Interviewer: The target is an XRE family transcriptional regulator from Burkholderiaceae.

Target sequence: MQTHYLPHEETNQALAAEPRGFTPSPARFLPKEEVAACVTYRDAVRLCWKHRNPRGMTQRTLAEHLDIPASHLSSMLNEEPVDENGKARQDLPARLIDETQRVAGNRGISQWLMRQARLTIMEEVINSQGNL

Starting nanobody: EVQLVESGGGLVQPGGSLRLSCAASGFTISDYLMSWVRQAPGKGLEWIGTIFEDDGLAYNPSLKSLVTISRDNSKNTLYLQMNSLRAEDTATYYCAAFSFDTSSGSGHLTVYWGQGTTVTVSS

Co-folded model of the target and the binder:
């Protein structure tokens, strides 16, 4: 597990919901087994959303932070990659990953991407080898 | 000395099952990404699957229904279970350890290979 930027300080800044002062929790790593269970990028984005802090945060709130229509975010977070009309739903654009993670307060998407990158590198090494 | 030794290969009939072992010494296998790779006669290497340090699994989609990777950390041993074997599964099977060293900031990859064990599926 990689380090947090201020591991001991992050836990002390987690606050219960307060009427007027809300301090976002520090970014955190999600449980490894949940990240490992993600098959697709969409799964990882949905996991990041699932673990949002505060848990009561609405999709509208996140969409406002991302400066996108709430309907687009709802589509990006849908479990089904295809809508009722057979059309592919949008995925979260890569340019929005960092802000999504900051607002949700976790690094779940980055954790999943790192696992995929290691697999890609392994596949390239293996495929570029001739005989051993 | 770092060493990976595969065993359990041999002749098997079509439709049969086989479990391969990869015994590691000189390092702790739970510290690395451990993979199974095979090479059919006259062919290149084919990735079979990988077990991560945290027991997460990833498989080659074309082989996923036929294989299961597991690890016994107390024996420092990696396993490959193969089922419903066919003539096309005839190959030399290798285990490999992949170390992604990010501590230096440059990102070094070190790969250790076993000697391989041969599986022959006679049709």
């Amino acid at each position: 597990m990689q380090t947090h930027y201020l591991p001991h300080e992050e836990t002390n800044q987690a606050l219960a919901a307060e009427p007027r002062g809300f301090t976002p929790s520090p970014a955190r790593f999600l449980p490894k087994e949940e990240v490992a269970a993600c098959v697709t990028y969409r799964d990882a984005v949905r996991l990041c959303w699932k673990h949002r802090n505060p848990r009561g945060m609405t999709q509208r709130t996140l969409a406002e932070h991302l400066d996108i229509p709430a309907s687009h975010l709802s589509s990006m977070l849908n479990e089904e990659p295809v809508d009722e009309n057979g059309k592919a739903r949008q995925d979260l654009p890569a340019r929005l990953i960092d802000e999504t993670q900051r607002v949700a307060g976790n690094r779940g998407i980055s954790q999943w991407l790192m696992r995929q990158a290691r697999l890609t590198i392994m596949e390239e090494v293996i495929n570029s080898q001739g005989n051993l | 000395e770092v060493q990976l030794v595969e065993s359990g290969g041999g002749l098997v009939q079509p439709g049969g099952s086989l479990r391969l072992s990869c015994a590691a010494s000189g390092f702790t296998i739970s510290d690395y990404l451990m993979s199974w790779v095979r090479q059919a006669p006259g062919k290149g290497l084919e990735w079979i699957g990988t077990i991560f340090e945290d027991d997460g699994l990833a498989y080659n989609p074309s082989l996923k229904s036929l294989v299961t990777i597991s690890r016994d950390n107390s024996k420092n041993t990696l396993y490959l279970q193969m089922n419903s074997l066919r003539a096309e599964d005839t190959a030399t099977y290798y285990c490999a350890a992949f170390s992604f060293d990010t501590s230096s900031g440059s990102g070094h990859l070190t790969v250790y290979w076993g000697q391989g064990t041969t599986v022959t599926v006679s049709s």

Designer: Every structure and outcome here is a computed prediction, with nothing measured in a lab.

Interviewer: With each chain numbered sequentially, what does the binder's G56P swap in CDR2 do?

Designer: It comes out far behind the starting design, our reference, in the prediction. Gly56 only grazes the target's Ala36 and Arg115, and with proline the binder has no reliable placement. Proline's restricted backbone may not suit this loop.

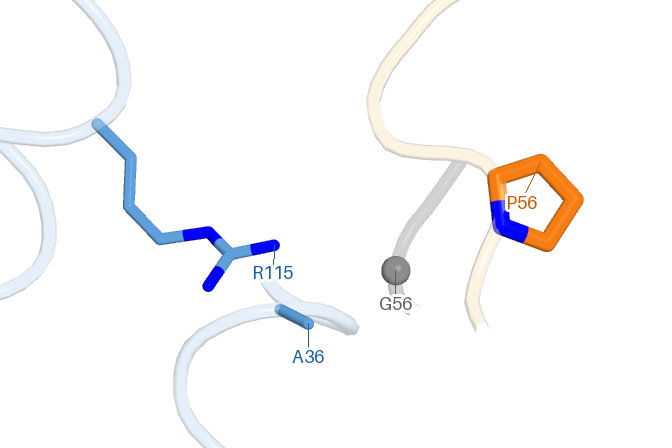
G56P overlaid on the reference pose, with the old residue gray, the new one orange and target Ala36 and Arg115 blue. Each close-up shows one of several predicted models, with close polar atoms joined by dashes; a bond that most other predictions lack is treated as absent in the text.

Interviewer: What about E53Q+G56E+F98W, spanning CDR2 and CDR3?

Designer: That is predicted to weaken binding. In the reference, Glu53 forms a salt bridge with target Arg118, and Phe98 lies against target Met122, Val125 and Ile126. The variant's pose is uncertain, and the lost charge, bigger ring and glutamate at 56 cannot be judged separately.

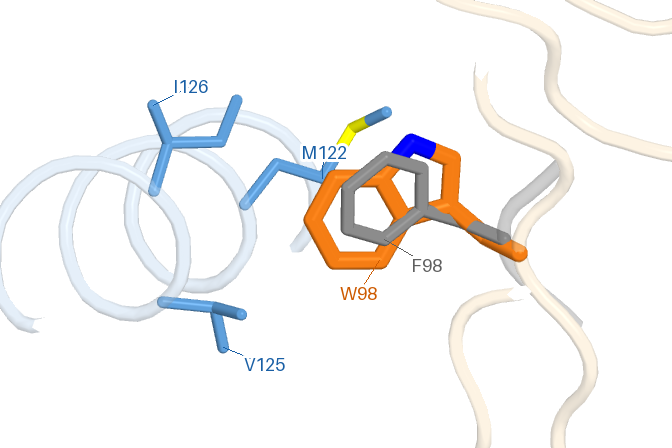
F98W overlaid on the reference pose beside target Met122, Val125 and Ile126.

Interviewer: And T50I, in CDR2?

Designer: It falls far behind in the prediction. Thr50 rests against target Leu119 and Met122, while the variant finds no dependable pose. Those neighbours are hydrophobic, but there may be too little room for isoleucine.

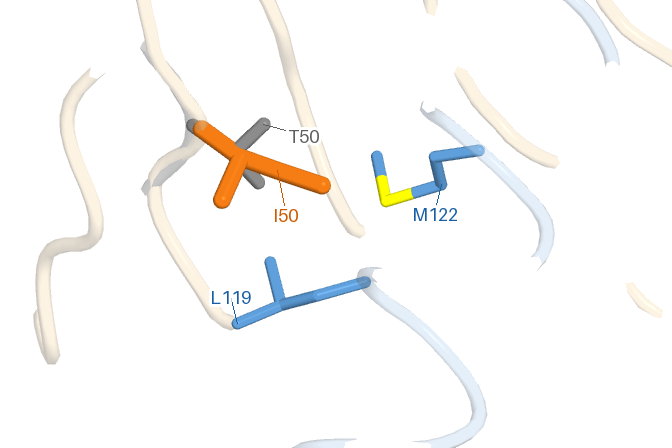
T50I overlaid on the reference pose beside target Leu119 and Met122.

Interviewer: How does F100L fare in CDR3?

Designer: It is predicted to weaken binding greatly. Phe100 contacts target Arg118 and Ile121, and leucine leaves the pose unresolved. A flat ring probably covers those side chains better than a smaller, branched group.

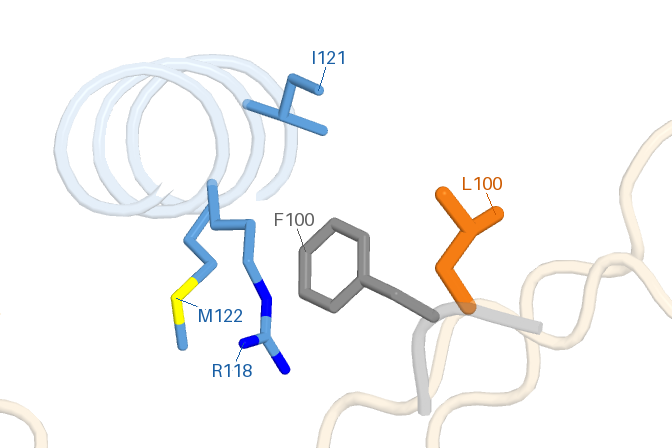
F100L overlaid on the reference pose beside target Arg118, Ile121 and Met122.

Interviewer: What happens with L33N in CDR1?

Designer: The prediction puts it behind. Leu33 leans on target Arg118, whereas asparagine yields no trustworthy placement. Arginine has a hydrocarbon stem, which may prefer a nonpolar neighbour.

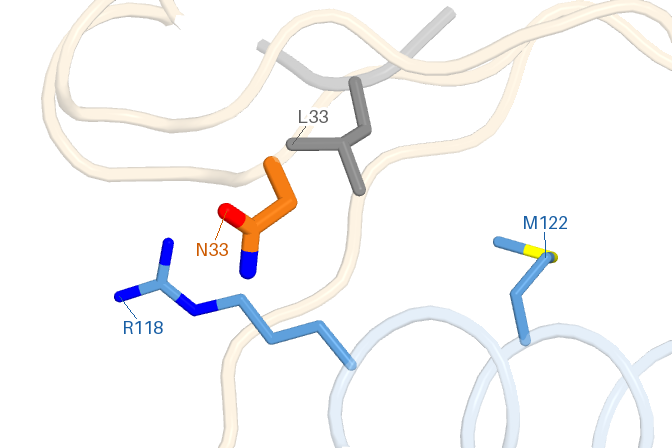
L33N with target Arg118 and Met122.

Interviewer: And L109Y in CDR3?

Designer: This too is predicted to weaken binding. Leu109 touches target Val125. Tyrosine may be too bulky there, though the pose is too uncertain to show a clash.

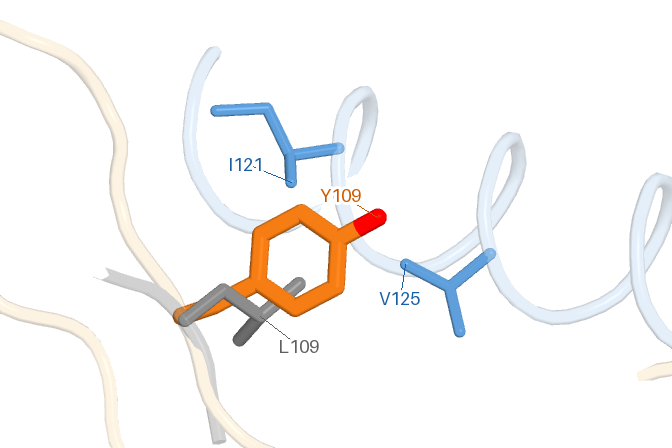
L109Y with target Ile121 and Val125.

Interviewer: What does G56T+T102F+G105P do?

Designer: It comes out ahead in the prediction, and all three swaps enter the reference. Where glycine hardly reached the target, Thr56 nestles against target Lys32 and Ala36 and hydrogen-bonds to Arg115. Threonine offers both a methyl for packing and a hydroxyl for bonding. CDR3 positions 102 and 105 make no consistent contact before or after this step. That makes Thr56 a plausible contributor, but the step does not isolate it.

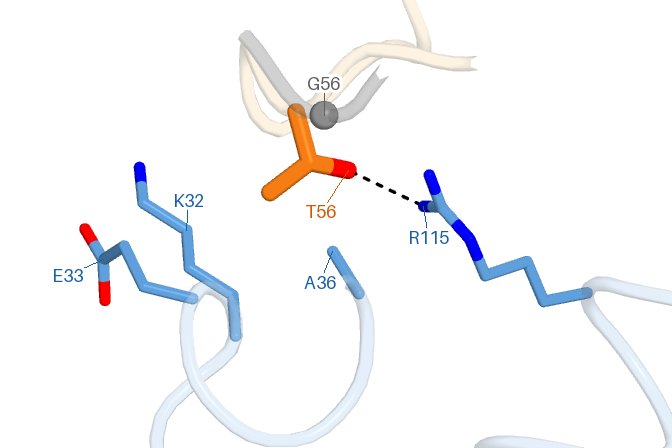
G56T with target Lys32, Glu33, Ala36 and Arg115.

Interviewer: From there, what about L33Q+A58W+F100Q?

Designer: It lands far behind in the prediction, with no credible pose. Polar glutamines replace Leu33 and Phe100, both neighbours of target Arg118, and a large ring replaces CDR2's small Ala58 beside target Leu119. Lost packing, crowding or both could be responsible.

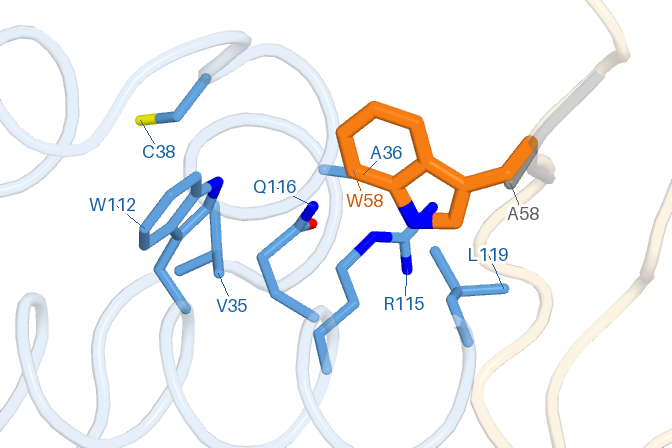
A58W overlaid on the reference pose, with target residues including Ala36, Arg115 and Leu119.

Interviewer: How does L109V compare?

Designer: It is predicted to strengthen binding and becomes the reference. Leucine touched target Val125, while valine reaches Ile121 as well. The binder's Val111 also gains contact with Val125, although framework Leu45 loses target Gly130. The compact side chain may let CDR3 settle closer to the helix, which would fit tyrosine's poorer result.

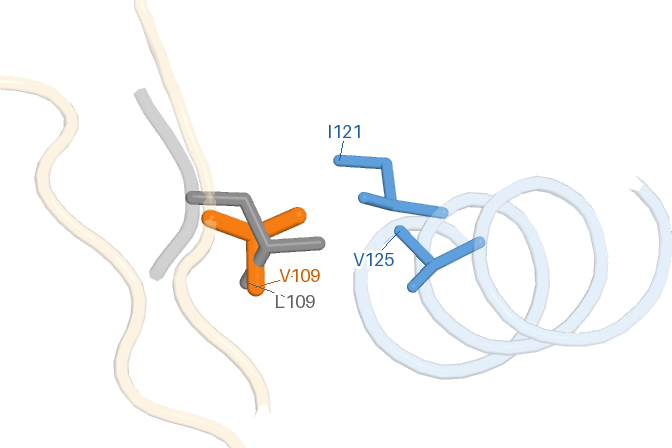
L109V with target Ile121 and Val125.

Interviewer: And T56I?

Designer: It comes out behind in the prediction. Isoleucine touches target Lys32 and Glu33 but gives up Ala36 and the hydrogen bond to Arg115, suggesting that threonine's hydroxyl or smaller size matters. The binder's Gln39 and Val109 also lose packing against target Asn131 and Val125, respectively.

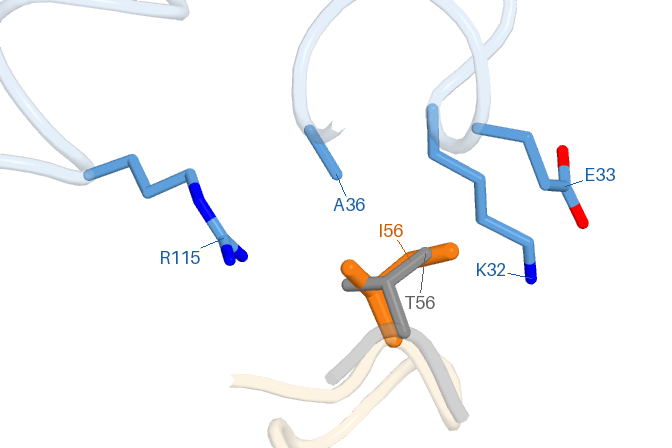
T56I with target Lys32, Glu33, Ala36 and Arg115.

Interviewer: What comes of L33M+D54N+T56Q?

Designer: Binding is predicted to weaken sharply, and the binder docks differently. Position 33 moves from target Arg118 to Met114, and position 56 leaves its patch for target Ile121. CDR2's Asp54 had packing and a backbone hydrogen bond with target Lys32, while Asn54 has no stable partner. This step alone cannot assign the blame.

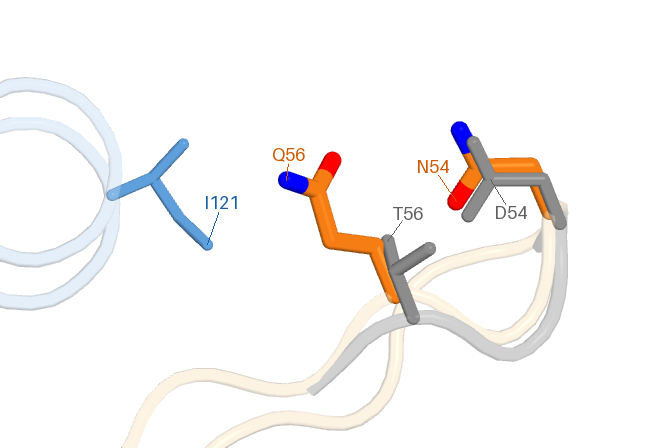
T56Q and D54N with target Ile121, the old binder overlaid on the new pose.

Interviewer: What about T56P?

Designer: The prediction places it behind. Proline keeps target Lys32 and Ala36, adds Glu33 and has a backbone hydrogen bond to Arg115, so this version of the binder can accommodate it. The missing hydroxyl may be the cost, or Val109's lost contact with target Val125.

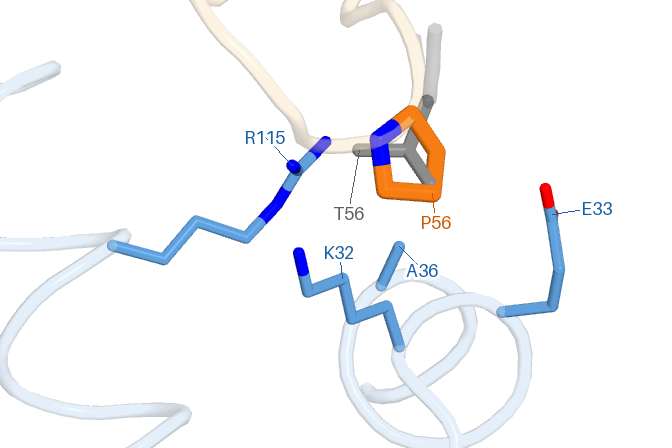
T56P with target Lys32, Glu33, Ala36 and Arg115.

Interviewer: And D54M?

Designer: It is predicted to weaken binding. Methionine still touches target Lys32 but lacks the backbone hydrogen bond, and the binder's Val109 loses target Val125. Aspartate may shape the loop for that bond, and its charge may suit the nearby lysine.

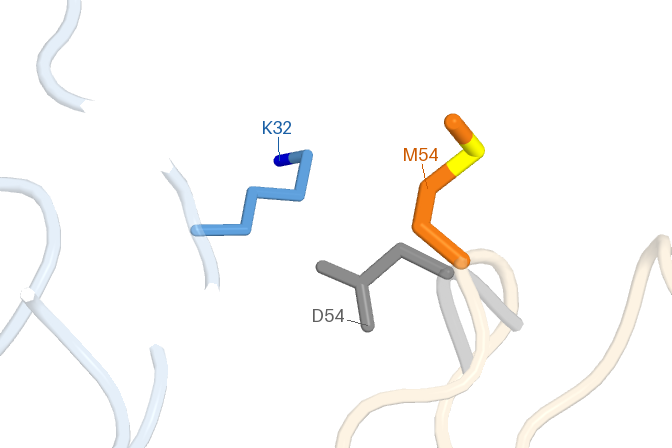
D54M with target Lys32.

Interviewer: How does S35D+D54S+F100P do?

Designer: It ends up far behind in the prediction, in a different pose. CDR1's Ser35 brushed target Met122, while Asp35 brushes target Leu113 and Met114. Positions 54 and 100 no longer engage the target consistently. Each CDR changes, so the cause cannot be narrowed to one swap.

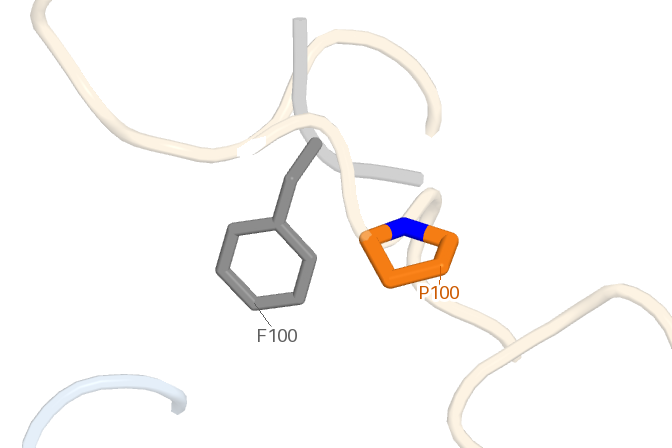
F100P with the old binder overlaid on the new pose and no target residue near enough to draw.

Interviewer: What does T56Q do alone?

Designer: It is predicted to weaken binding greatly. Glutamine touches target Glu33 and Ala36 but loses Lys32 and the bond to Arg115. It is polar like threonine, but perhaps too long to place its bonding group usefully.

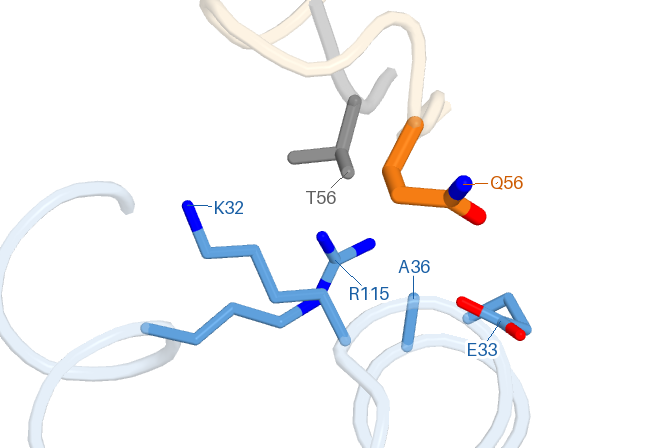
T56Q with target Lys32, Glu33, Ala36 and Arg115.

Interviewer: And L33M alone?

Designer: It comes out about level in the prediction, so the reference keeps leucine. Methionine preserves the contact with target Arg118 and adds Met122, to no evident benefit. Either hydrophobic residue seems acceptable, which points to the other swaps in L33M+D54N+T56Q as the likelier trouble.

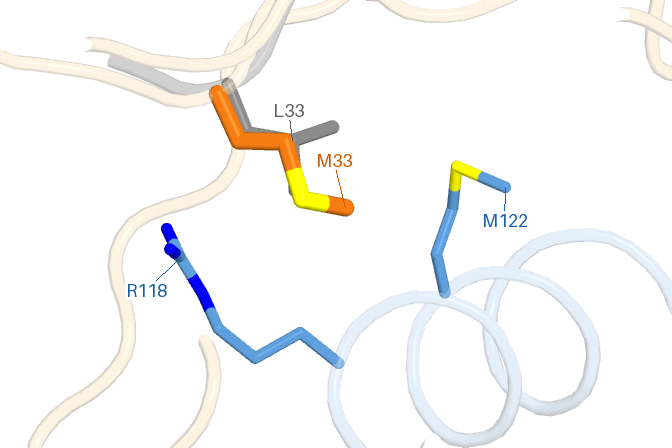
L33M with target Arg118 and Met122.

Interviewer: What happens with T56D?

Designer: It falls behind in the prediction. Aspartate keeps target Lys32 and forms a salt bridge with Arg115, but loses Ala36. The charge pair apparently does not make up for threonine's packing.

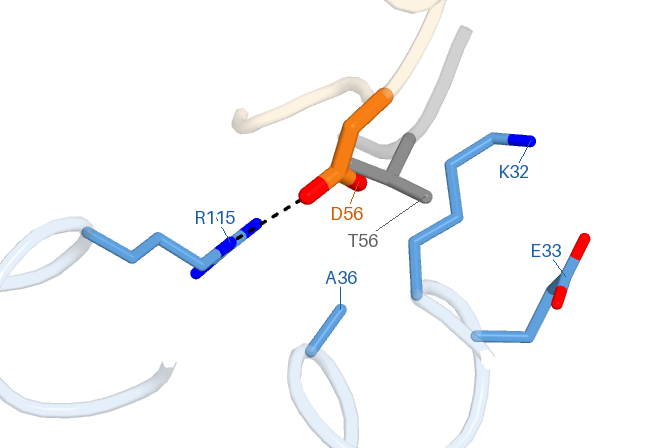
T56D with target Lys32, Glu33, Ala36 and Arg115.

Interviewer: And A58Y?

Designer: That swap is predicted to weaken binding. Tyrosine touches target Leu119, as alanine did, but its bulk seems to shift CDR2. The binder's Asp54 gains a salt bridge to target Arg115, while its Leu57 loses a backbone hydrogen bond to that arginine. Its Thr56 and Gln39 also stop packing against target Lys32 and Asn131, respectively.

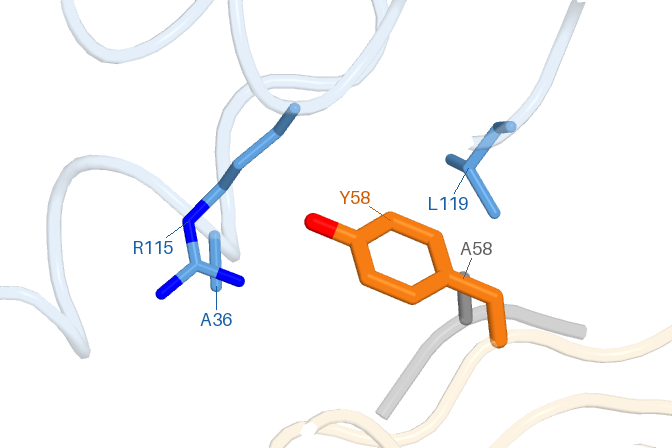
A58Y with target Ala36, Arg115 and Leu119.

Interviewer: Which design is best overall?

Designer: The one carrying G56T+T102F+G105P+L109V. It comes out far ahead of the start in the prediction, with moderate confidence in the modelled interface.

Final sequence: EVQLVESGGGLVQPGGSLRLSCAASGFTISDYLMSWVRQAPGKGLEWIGTIFEDDTLAYNPSLKSLVTISRDNSKNTLYLQMNSLRAEDTATYYCAAFSFDFSSPSGHVTVYWGQGTTVTVSS

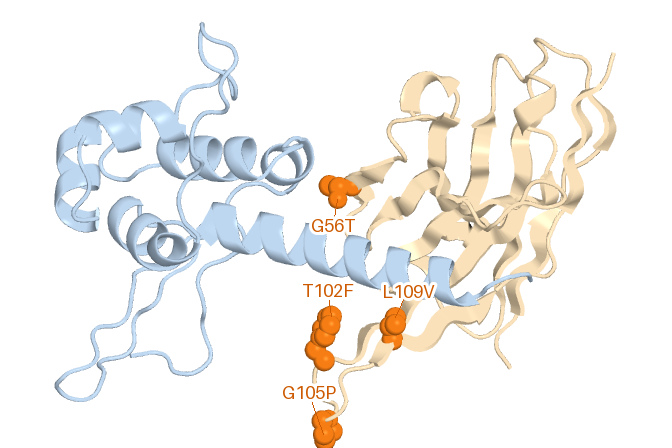
The final complex, with the target pale blue, the binder pale orange and the side chains changed from the start as orange spheres.

Interviewer: What does this target want from a binder?

Designer: The predictions favor close, largely nonpolar cover of the target helix running through Arg115 to Gln129. On the binder, that means leucine or methionine at 33, aromatic Phe100, compact Val109 and small residues at 50 and 58. Phe98's packing and Glu53's salt bridge to target Arg118 belong to that surface, as does Phe102, which touches target Ile121 in the final model, though none is varied alone. Framework residues, including Leu45, Trp47 and Trp113, cover the helix's end and the tail beyond, but their preferences are untested.

Near target Lys32, Ala36 and Arg115, the predictions favor short polar side chains on the binder: Asp54, and Thr56 with its mix of packing and hydrogen bonding. They argue against extra bulk at 50, 58 or 109, a polar amide at 33, losing the ring at 100, and trading Thr56 for a longer, charged or purely nonpolar residue.